# Minibinder variants against a DUF1292 domain-containing protein

The target was a DUF1292 domain-containing protein from Paenibacillaceae. Its binding site covered the edge and face of a beta sheet, along with neighbouring loops and helical residues, many of them acidic.

Target sequence: MILLVEILEASMVYSKEDGHVGKVAFAVENHKQPYEIMLFSKKGKEWSYSLNFLNEPGGEEDIEAVEELLEDDDIYDQLIEAAKSKLQKEA

Starting 87-residue minibinder: GPYPSKGGFRFVDKSAGRPLTLKEYLEKLIENYRLRLKYGTKKSPAQYRKWAKGLEENIREAEDEEVRRELEAVLEMVKARLAEALQ

Predicted starting complex, target first:
Amino acid sequence: MILLVEILEASMVYSKEDGHVGKVAFAVENHKQPYEIMLFSKKGKEWSYSLNFLNEPGGEEDIEAVEELLEDDDIYDQLIEAAKSKLQKEA
Amino acid sequence: GPYPSKGGFRFVDKSAGRPLTLKEYLEKLIENYRLRLKYGTKKSPAQYRKWAKGLEENIREAEDEEVRRELEAVLEMVKARLAEALQ
Repeated sequence: MILLVEILEASMVYSKEDGHVGKVAFAVENHKQPYEIMLFSKKGKEWSYSLNFLNEPGGEEDIEAVEELLEDDDIYDQLIEAAKSKLQKEA
Repeated sequence: GPYPSKGGFRFVDKSAGRPLTLKEYLEKLIENYRLRLKYGTKKSPAQYRKWAKGLEENIREAEDEEVRRELEAVLEMVKARLAEALQ
């Protein structure tokens, strides 16, 4: 577990049309406001993401700093795994 | 990547083995906005205003007419969310 990032909420849904769509709200150490990352993968194997402030806007430099943090596979995988652990399964 | 964030919205395709062209980037950006509007957490009016401003910049940069129209459609959806948030 990476201490720089605190997961606040996580979810994931799957649909045939949209594939896997994950959502993770998280805080970053020394940042003023929390973030939301949306994670996308058609087959659950290769991921893309979009990143915004969770609710109120902040500085563009803070978004860019978080993008740099996500180049660390340990941090990125932590967010992906948090969302995947919440995947809604059909019986 | 080569496309800076606009309006506090950052999209990154970590699956891509090469840099995206502007057209490819904007197509994926459109899809990501649609998914965020469908699945994402509701945002404040201030955040939606920034999204709208960023989309207007994307519209000015778009070279493909169909991409521009799709961006305009997303902008209208964001404006509707802004109007709802102000109620």

The binder laid a short strand alongside target Y49 and L51, set its first helix across the sheet, and reached target P57 with its second helix. All structures and binding effects here were computed, so they are informed guesses and not measurements. Each candidate was built on the best design so far, called the reference, and compared with it.

## S5->V and S15->R

The binding outlook for S5->V with S15->R was likely neutral. Binder S5 had hydrogen-bonded to target E60, while binder S15, also in a loop, had touched target E46 and paired with the backbone of W47. Neither replacement held a steady contact, and binder G7 and G8 also let go of target E60. The contacts did not explain why these losses were tolerated. Neither edit was kept.

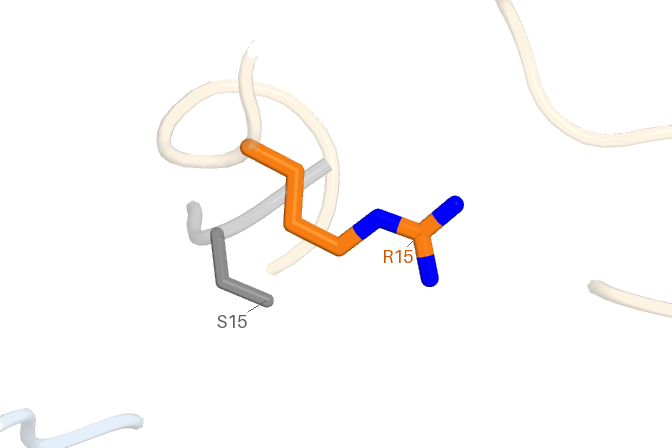
S15->R, with the old binder laid onto the new pose, the old side chain gray and the new one orange; target residues, blue in other close-ups, are too distant to appear. Dashes in these pictures mark polar contacts in a single prediction; the discussion ignores those that don't recur across predictions.

## K50->A

According to the model, K50->A left binding unaffected. This lysine in the second helix had rested on target P57 and hydrogen-bonded to the backbone of G58. Alanine did neither, suggesting that those contacts were worth little. The reference stood.

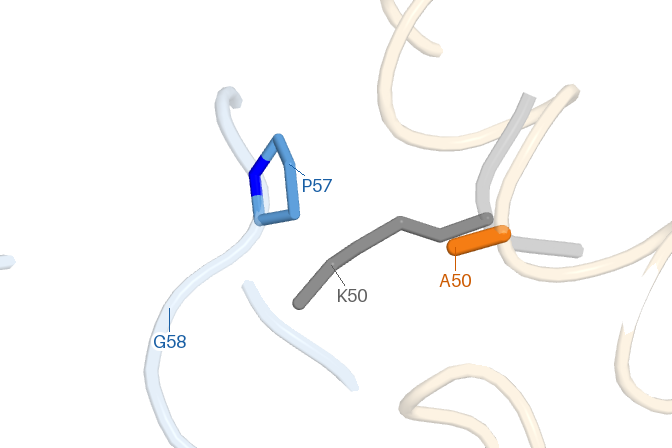
K50->A beside target P57 and G58.

## R36->Q

Changing the binder by R36->Q enhanced predicted binding. From the first helix, arginine had formed a salt bridge with target E36, packed against M38 and hydrogen-bonded to S50 and N52. Glutamine made only a hydrogen bond to target E36. Elsewhere, binder W51 gained a hydrogen bond to target N52, and target E60 traded its bonds to binder S5, G7 and G8 for a salt bridge with binder R10.

Enclosing a bulky, charged group in an interface is costly, and arginine's contacts may not have repaid that cost. This candidate became the reference.

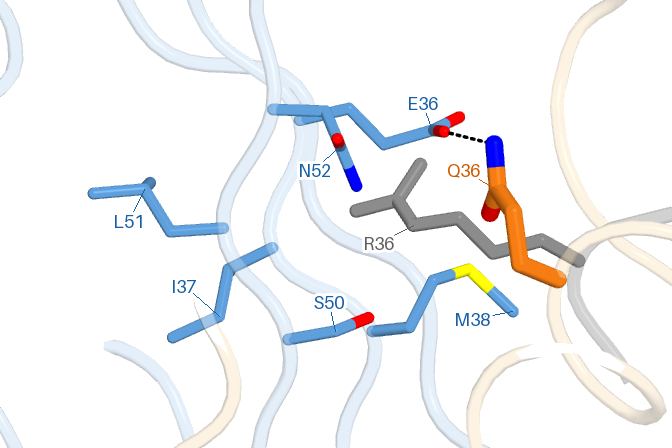
R36->Q among target E36, M38, S50 and N52.

## N32->A

With N32->A in place, the target was predicted to be engaged better than by the reference. The asparagine, a helical turn from binder Q36, had only grazed target S48, Y49 and S50. Alanine packed against target F40, and binder Q36 gained hydrogen bonds to target S50 and N52. A small, helix-favoring methyl group plausibly suited the aromatic surface better than an amide without good partners. The edit was carried forward.

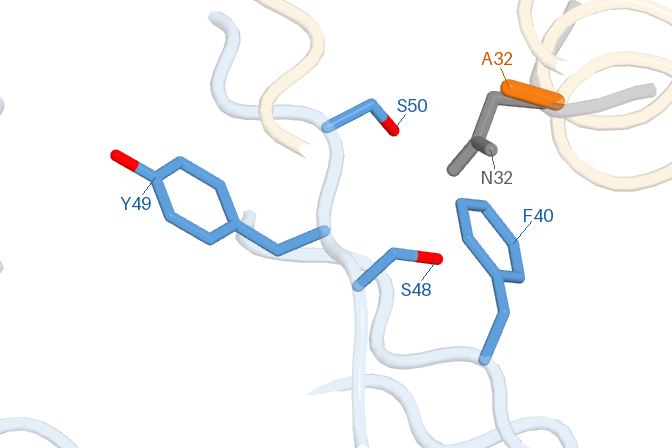
N32->A with target F40, S48, Y49 and S50.

## V12->T and Y39->W

The computed change in binding for V12->T with Y39->W was negligible. On the binder's strand, threonine preserved valine's backbone pairing and packing with target Y49 and added a hydrogen bond. In the first helix, tryptophan retained tyrosine's contacts with target V13, V21 and K23, and still hydrogen-bonded to D18 without packing against it. Both looked like workable substitutes, but neither was kept.

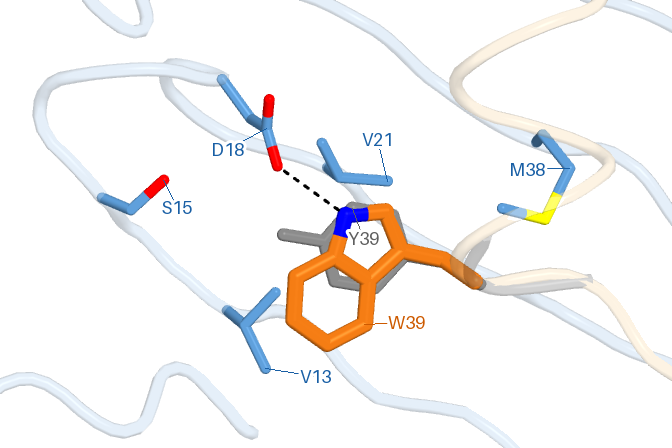
Y39->W with target V13, D18 and V21.

## S15->N

Carrying S15->N, the binder was expected to be no different from the reference. This loop position still touched target E46 and hydrogen-bonded to W47, though the backbone pairing of binder residues 14 and 15 with W47 was lost. The new bond may have compensated. Serine stayed.

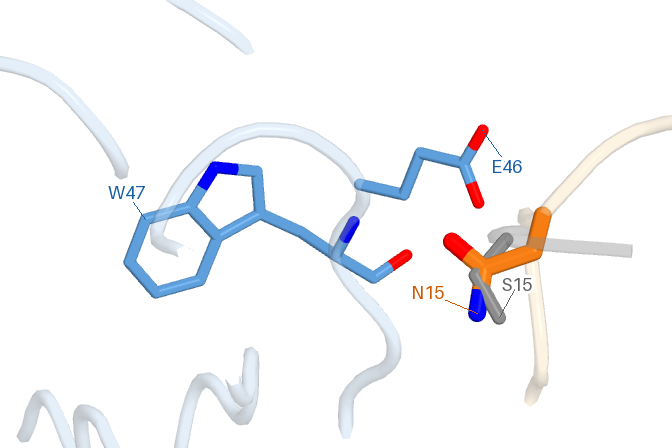
S15->N beside target E46 and W47.

## A32->R and Q47->S

For A32->R with Q47->S, the predicted outlook was negative. Arginine still touched target F40 and added a hydrogen bond to S48. In the second helix, serine bonded to the target backbone at N55, where glutamine had used F53. Despite gains at binder T41 and S44, the strand region suffered: binder R10, F11 and K14 lost contacts with target L51, S48 and W47, respectively. Arginine may have crowded the strand, but neither edit was tested alone. Both were dropped.

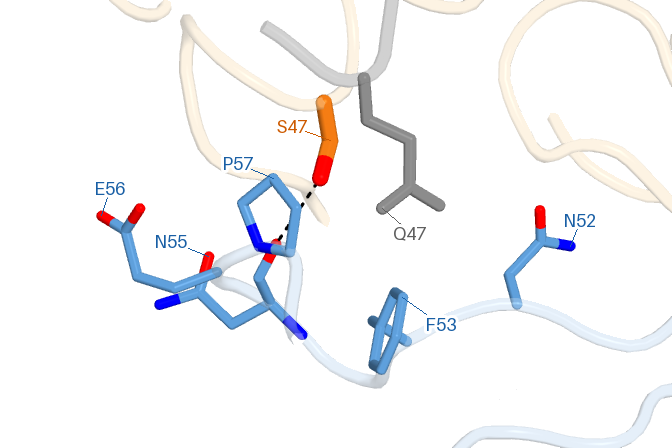
Q47->S near target F53, N55 and P57.

## Y39->I

The model had Y39->I leaving binding about the same. Isoleucine gave up tyrosine's contacts with target V13 and D18, but kept V21, reached M38 and preserved the backbone hydrogen bond to K23. Binder F11 also gained packing on target F40. The new nonpolar contacts perhaps balanced the losses, and tyrosine remained.

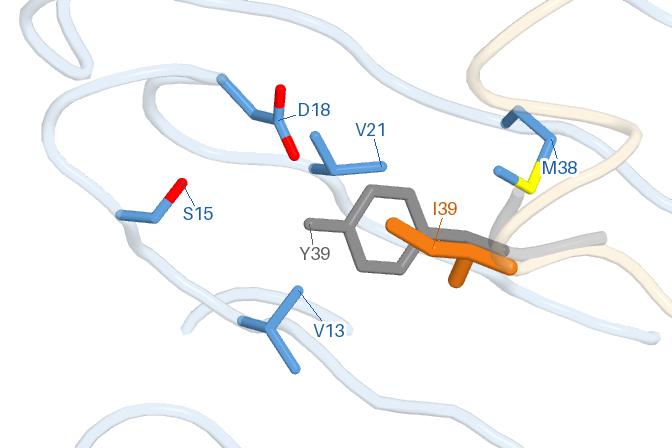
Y39->I with target V13, D18, V21 and M38.

## A46->L

The edit A46->L had no net effect on predicted binding. Leucine, in the second helix, sat against target P57, which alanine had only brushed, while binder T41 lost its packing on target L54. Extra bulk here apparently bought little and was not retained.

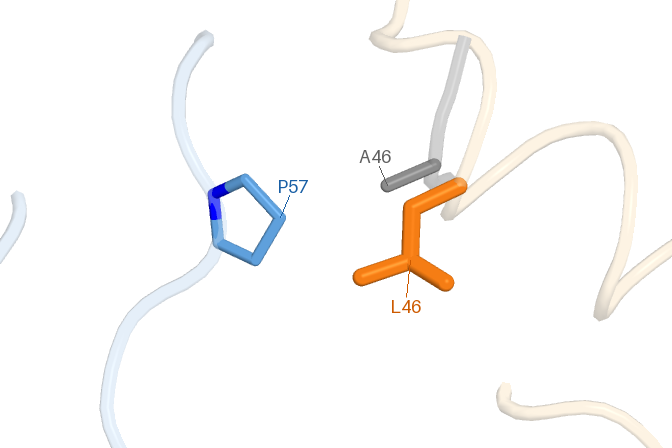
A46->L next to target P57.

## F11->D and S15->A

With F11->D and S15->A in place, modelled engagement of the target was worse. The strand's phenylalanine had packed on target S48, whereas aspartate merely skimmed F40, Y49 and S50. Alanine kept the contact with target E46 but lost the backbone bond to W47. Binder R10 and K14 lost contacts too.

Since other candidates had tolerated changes at binder position 15, the likelier culprit was putting a charge in place of an aromatic ring against the sheet, though this was not isolated. Both edits were discarded.

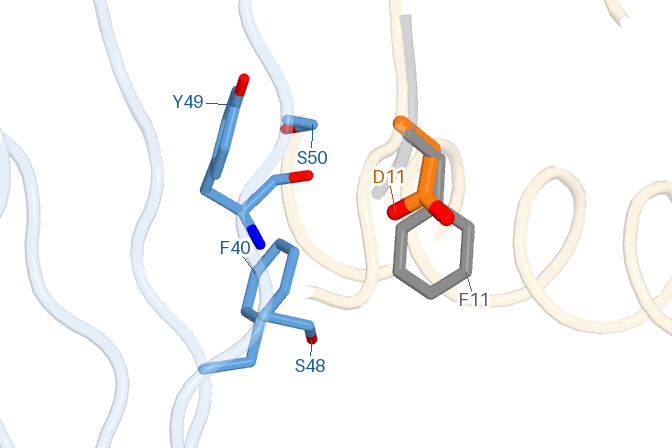
F11->D with target F40, S48, Y49 and S50.

## E31->R

For E31->R, the computed binding change was essentially nil. This glutamate in the first helix had sat near the similarly charged target D18. Arginine hydrogen-bonded to that residue's backbone but approached target K42, possibly exchanging one repulsion for another. The reference was unchanged.

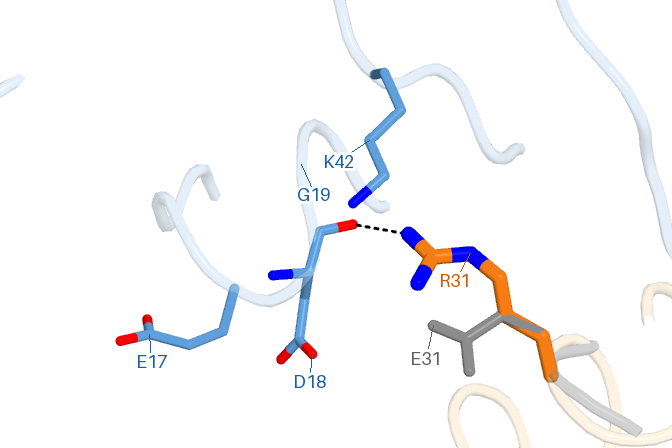
E31->R near target E17, D18 and K42.

## R10->L and G17->K

Carrying R10->L and G17->K, the candidate was predicted to bind more strongly than the reference. Leucine gave up arginine's salt bridges to target E60 and E67, yet kept the strand's backbone pairing with L51 and its packing on L51, I63 and E67. Binder S5 and G7 regained hydrogen bonds to target E60, and binder G1 bonded to target E67. The new loop lysine only grazed target E46, where glycine had made no steady contact.

Leucine plausibly suited the nonpolar patch, while lysine preserved the binder's net charge against an acidic target. Their contributions could not be separated, and both were carried forward.

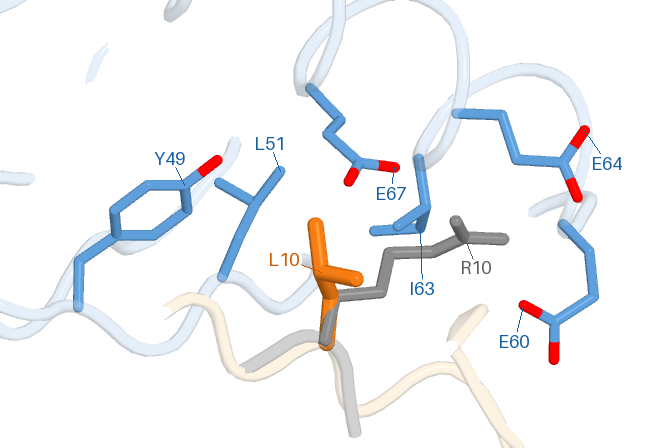
R10->L among target L51, E60, I63 and E67.

## L35->F and K43->E

The predicted outlook for L35->F with K43->E was neutral. Like leucine, phenylalanine in the first helix covered target D18, V21 and F40. The charge reversal in the following loop replaced a salt bridge to target E36 with a like-charge approach, and removed bonds to the backbone of F53 and L54. New hydrogen bonds from binder E43 to target N52 and binder S44 to target N55 may have offset this. Neither edit was adopted.

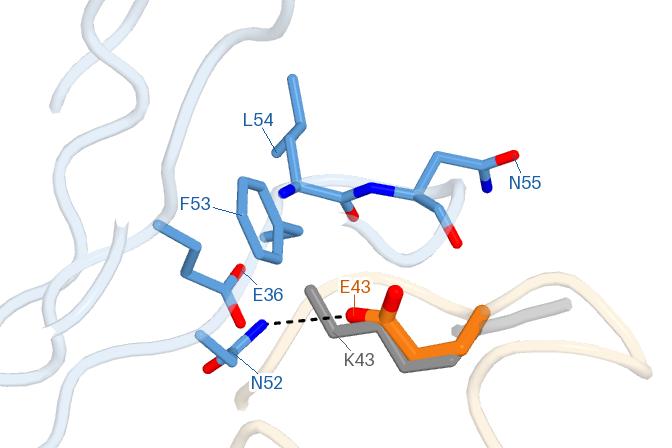
K43->E with target E36, N52, F53 and L54.

## D13->P and Y39->I

In the model, D13->P with Y39->I left binding much as it was. Proline loosened the strand's contact with target S48, and isoleucine again traded target V13 and D18 for M38. Binder K14 shifted from target Y49, L70 and D73 to E46 and S48, swapping one salt bridge for another in what seemed an even exchange. The reference stood.

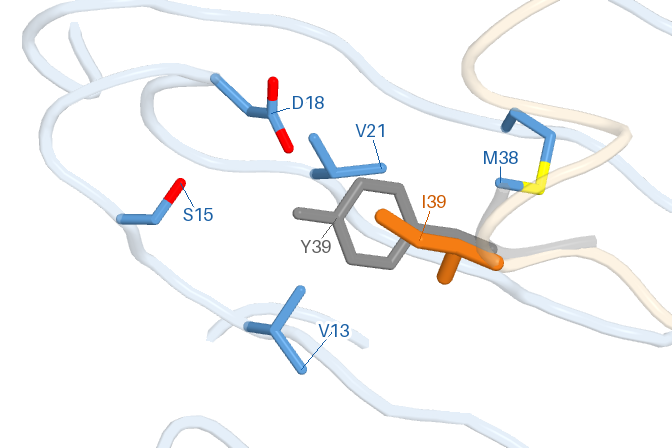
Y39->I, made alongside D13->P, with target V13, D18, V21 and M38.

## R34->K

Changing the binder by R34->K brought no net predicted effect. This arginine in the first helix had scarcely reached target E17, and lysine kept the charge without any steady contact, as fits a peripheral position. Arginine stayed.

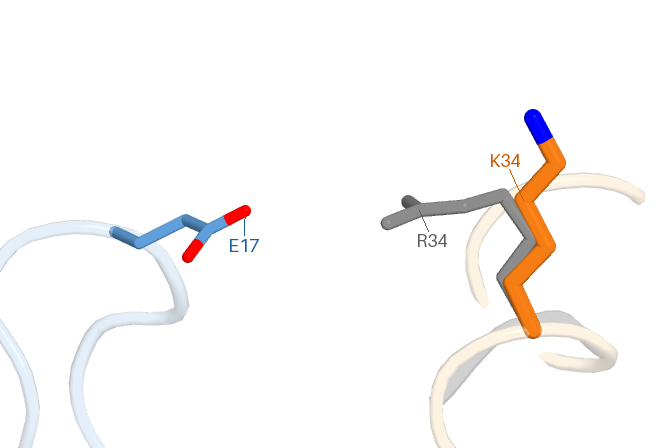
R34->K near target E17.

## A46->I and K50->T

With A46->I and K50->T, the target was predicted to be engaged as well as before. Both original residues had packed on target P57 in this reference. Isoleucine only brushed it, threonine lost contact, and binder S44 lost its hydrogen bond to target E56. This again suggested a forgiving part of the second helix. Neither edit was kept.

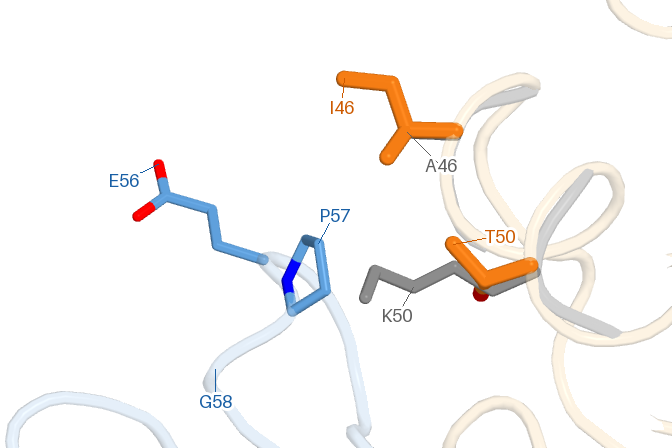
A46->I and K50->T beside target E56, P57 and G58.

## S5->Q and L35->M

No appreciable binding change was computed for S5->Q with L35->M. Glutamine kept the loop's hydrogen bond to target E60 and added packing on E60 and I63, but binder G7 and G8 lost their bonds to E60. Methionine held target D18 and F40 while losing V21. Binder K17 and T41 picked up contacts, so gains and losses may have cancelled. The edits were not retained.

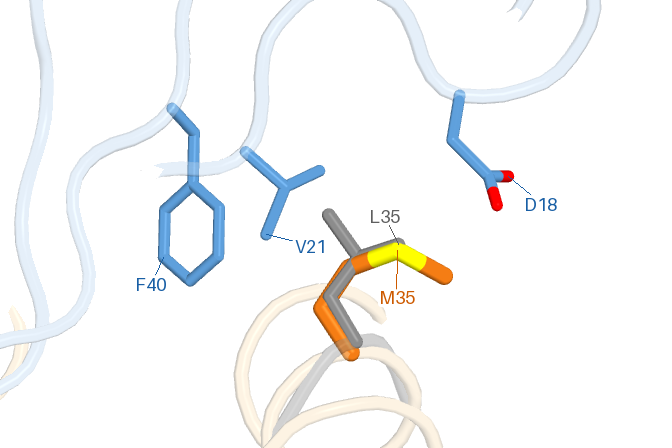
L35->M with target D18, V21 and F40.

## The best design and what the target wants

The best design combined R10->L, G17->K, N32->A and R36->Q. Its predicted binding was far better than the start's, and its interface was modelled with confidence.

Final sequence: GPYPSKGGFLFVDKSAKRPLTLKEYLEKLIEAYRLQLKYGTKKSPAQYRKWAKGLEENIREAEDEEVRRELEAVLEMVKARLAEALQ

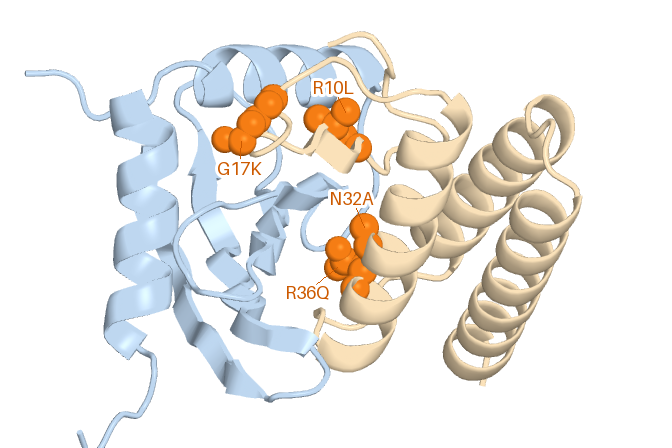
The final complex, with the target pale blue, the binder pale orange and the side chains changed by R10->L, G17->K, N32->A and R36->Q as orange spheres.

The predictions favored a binder strand paired through positions 10 and 12 with target L51 and Y49, carrying leucine at 10 and an aromatic ring at 11. Leucine's benefit was seen only together with lysine at 17. The clearest preferences lay in the first helix: a small nonpolar residue at 32 against target F40, and a neutral hydrogen-bonding residue at 36 near target E36 and N52. Binder positions 35 and 39 accepted several sizeable hydrophobic side chains over the patch around target V21, while the edits tried at 5, 31, 34, 46 and 50 made little difference.

The predictions argued against arginine at binder position 36, despite its many contacts. They also disfavored both candidates that placed a new charge near target F40, from position 11 or 32, although each carried a second edit. Acidic as this site was, the modelled gains seemed to come more from side chains that fitted the sheet than from extra salt bridges.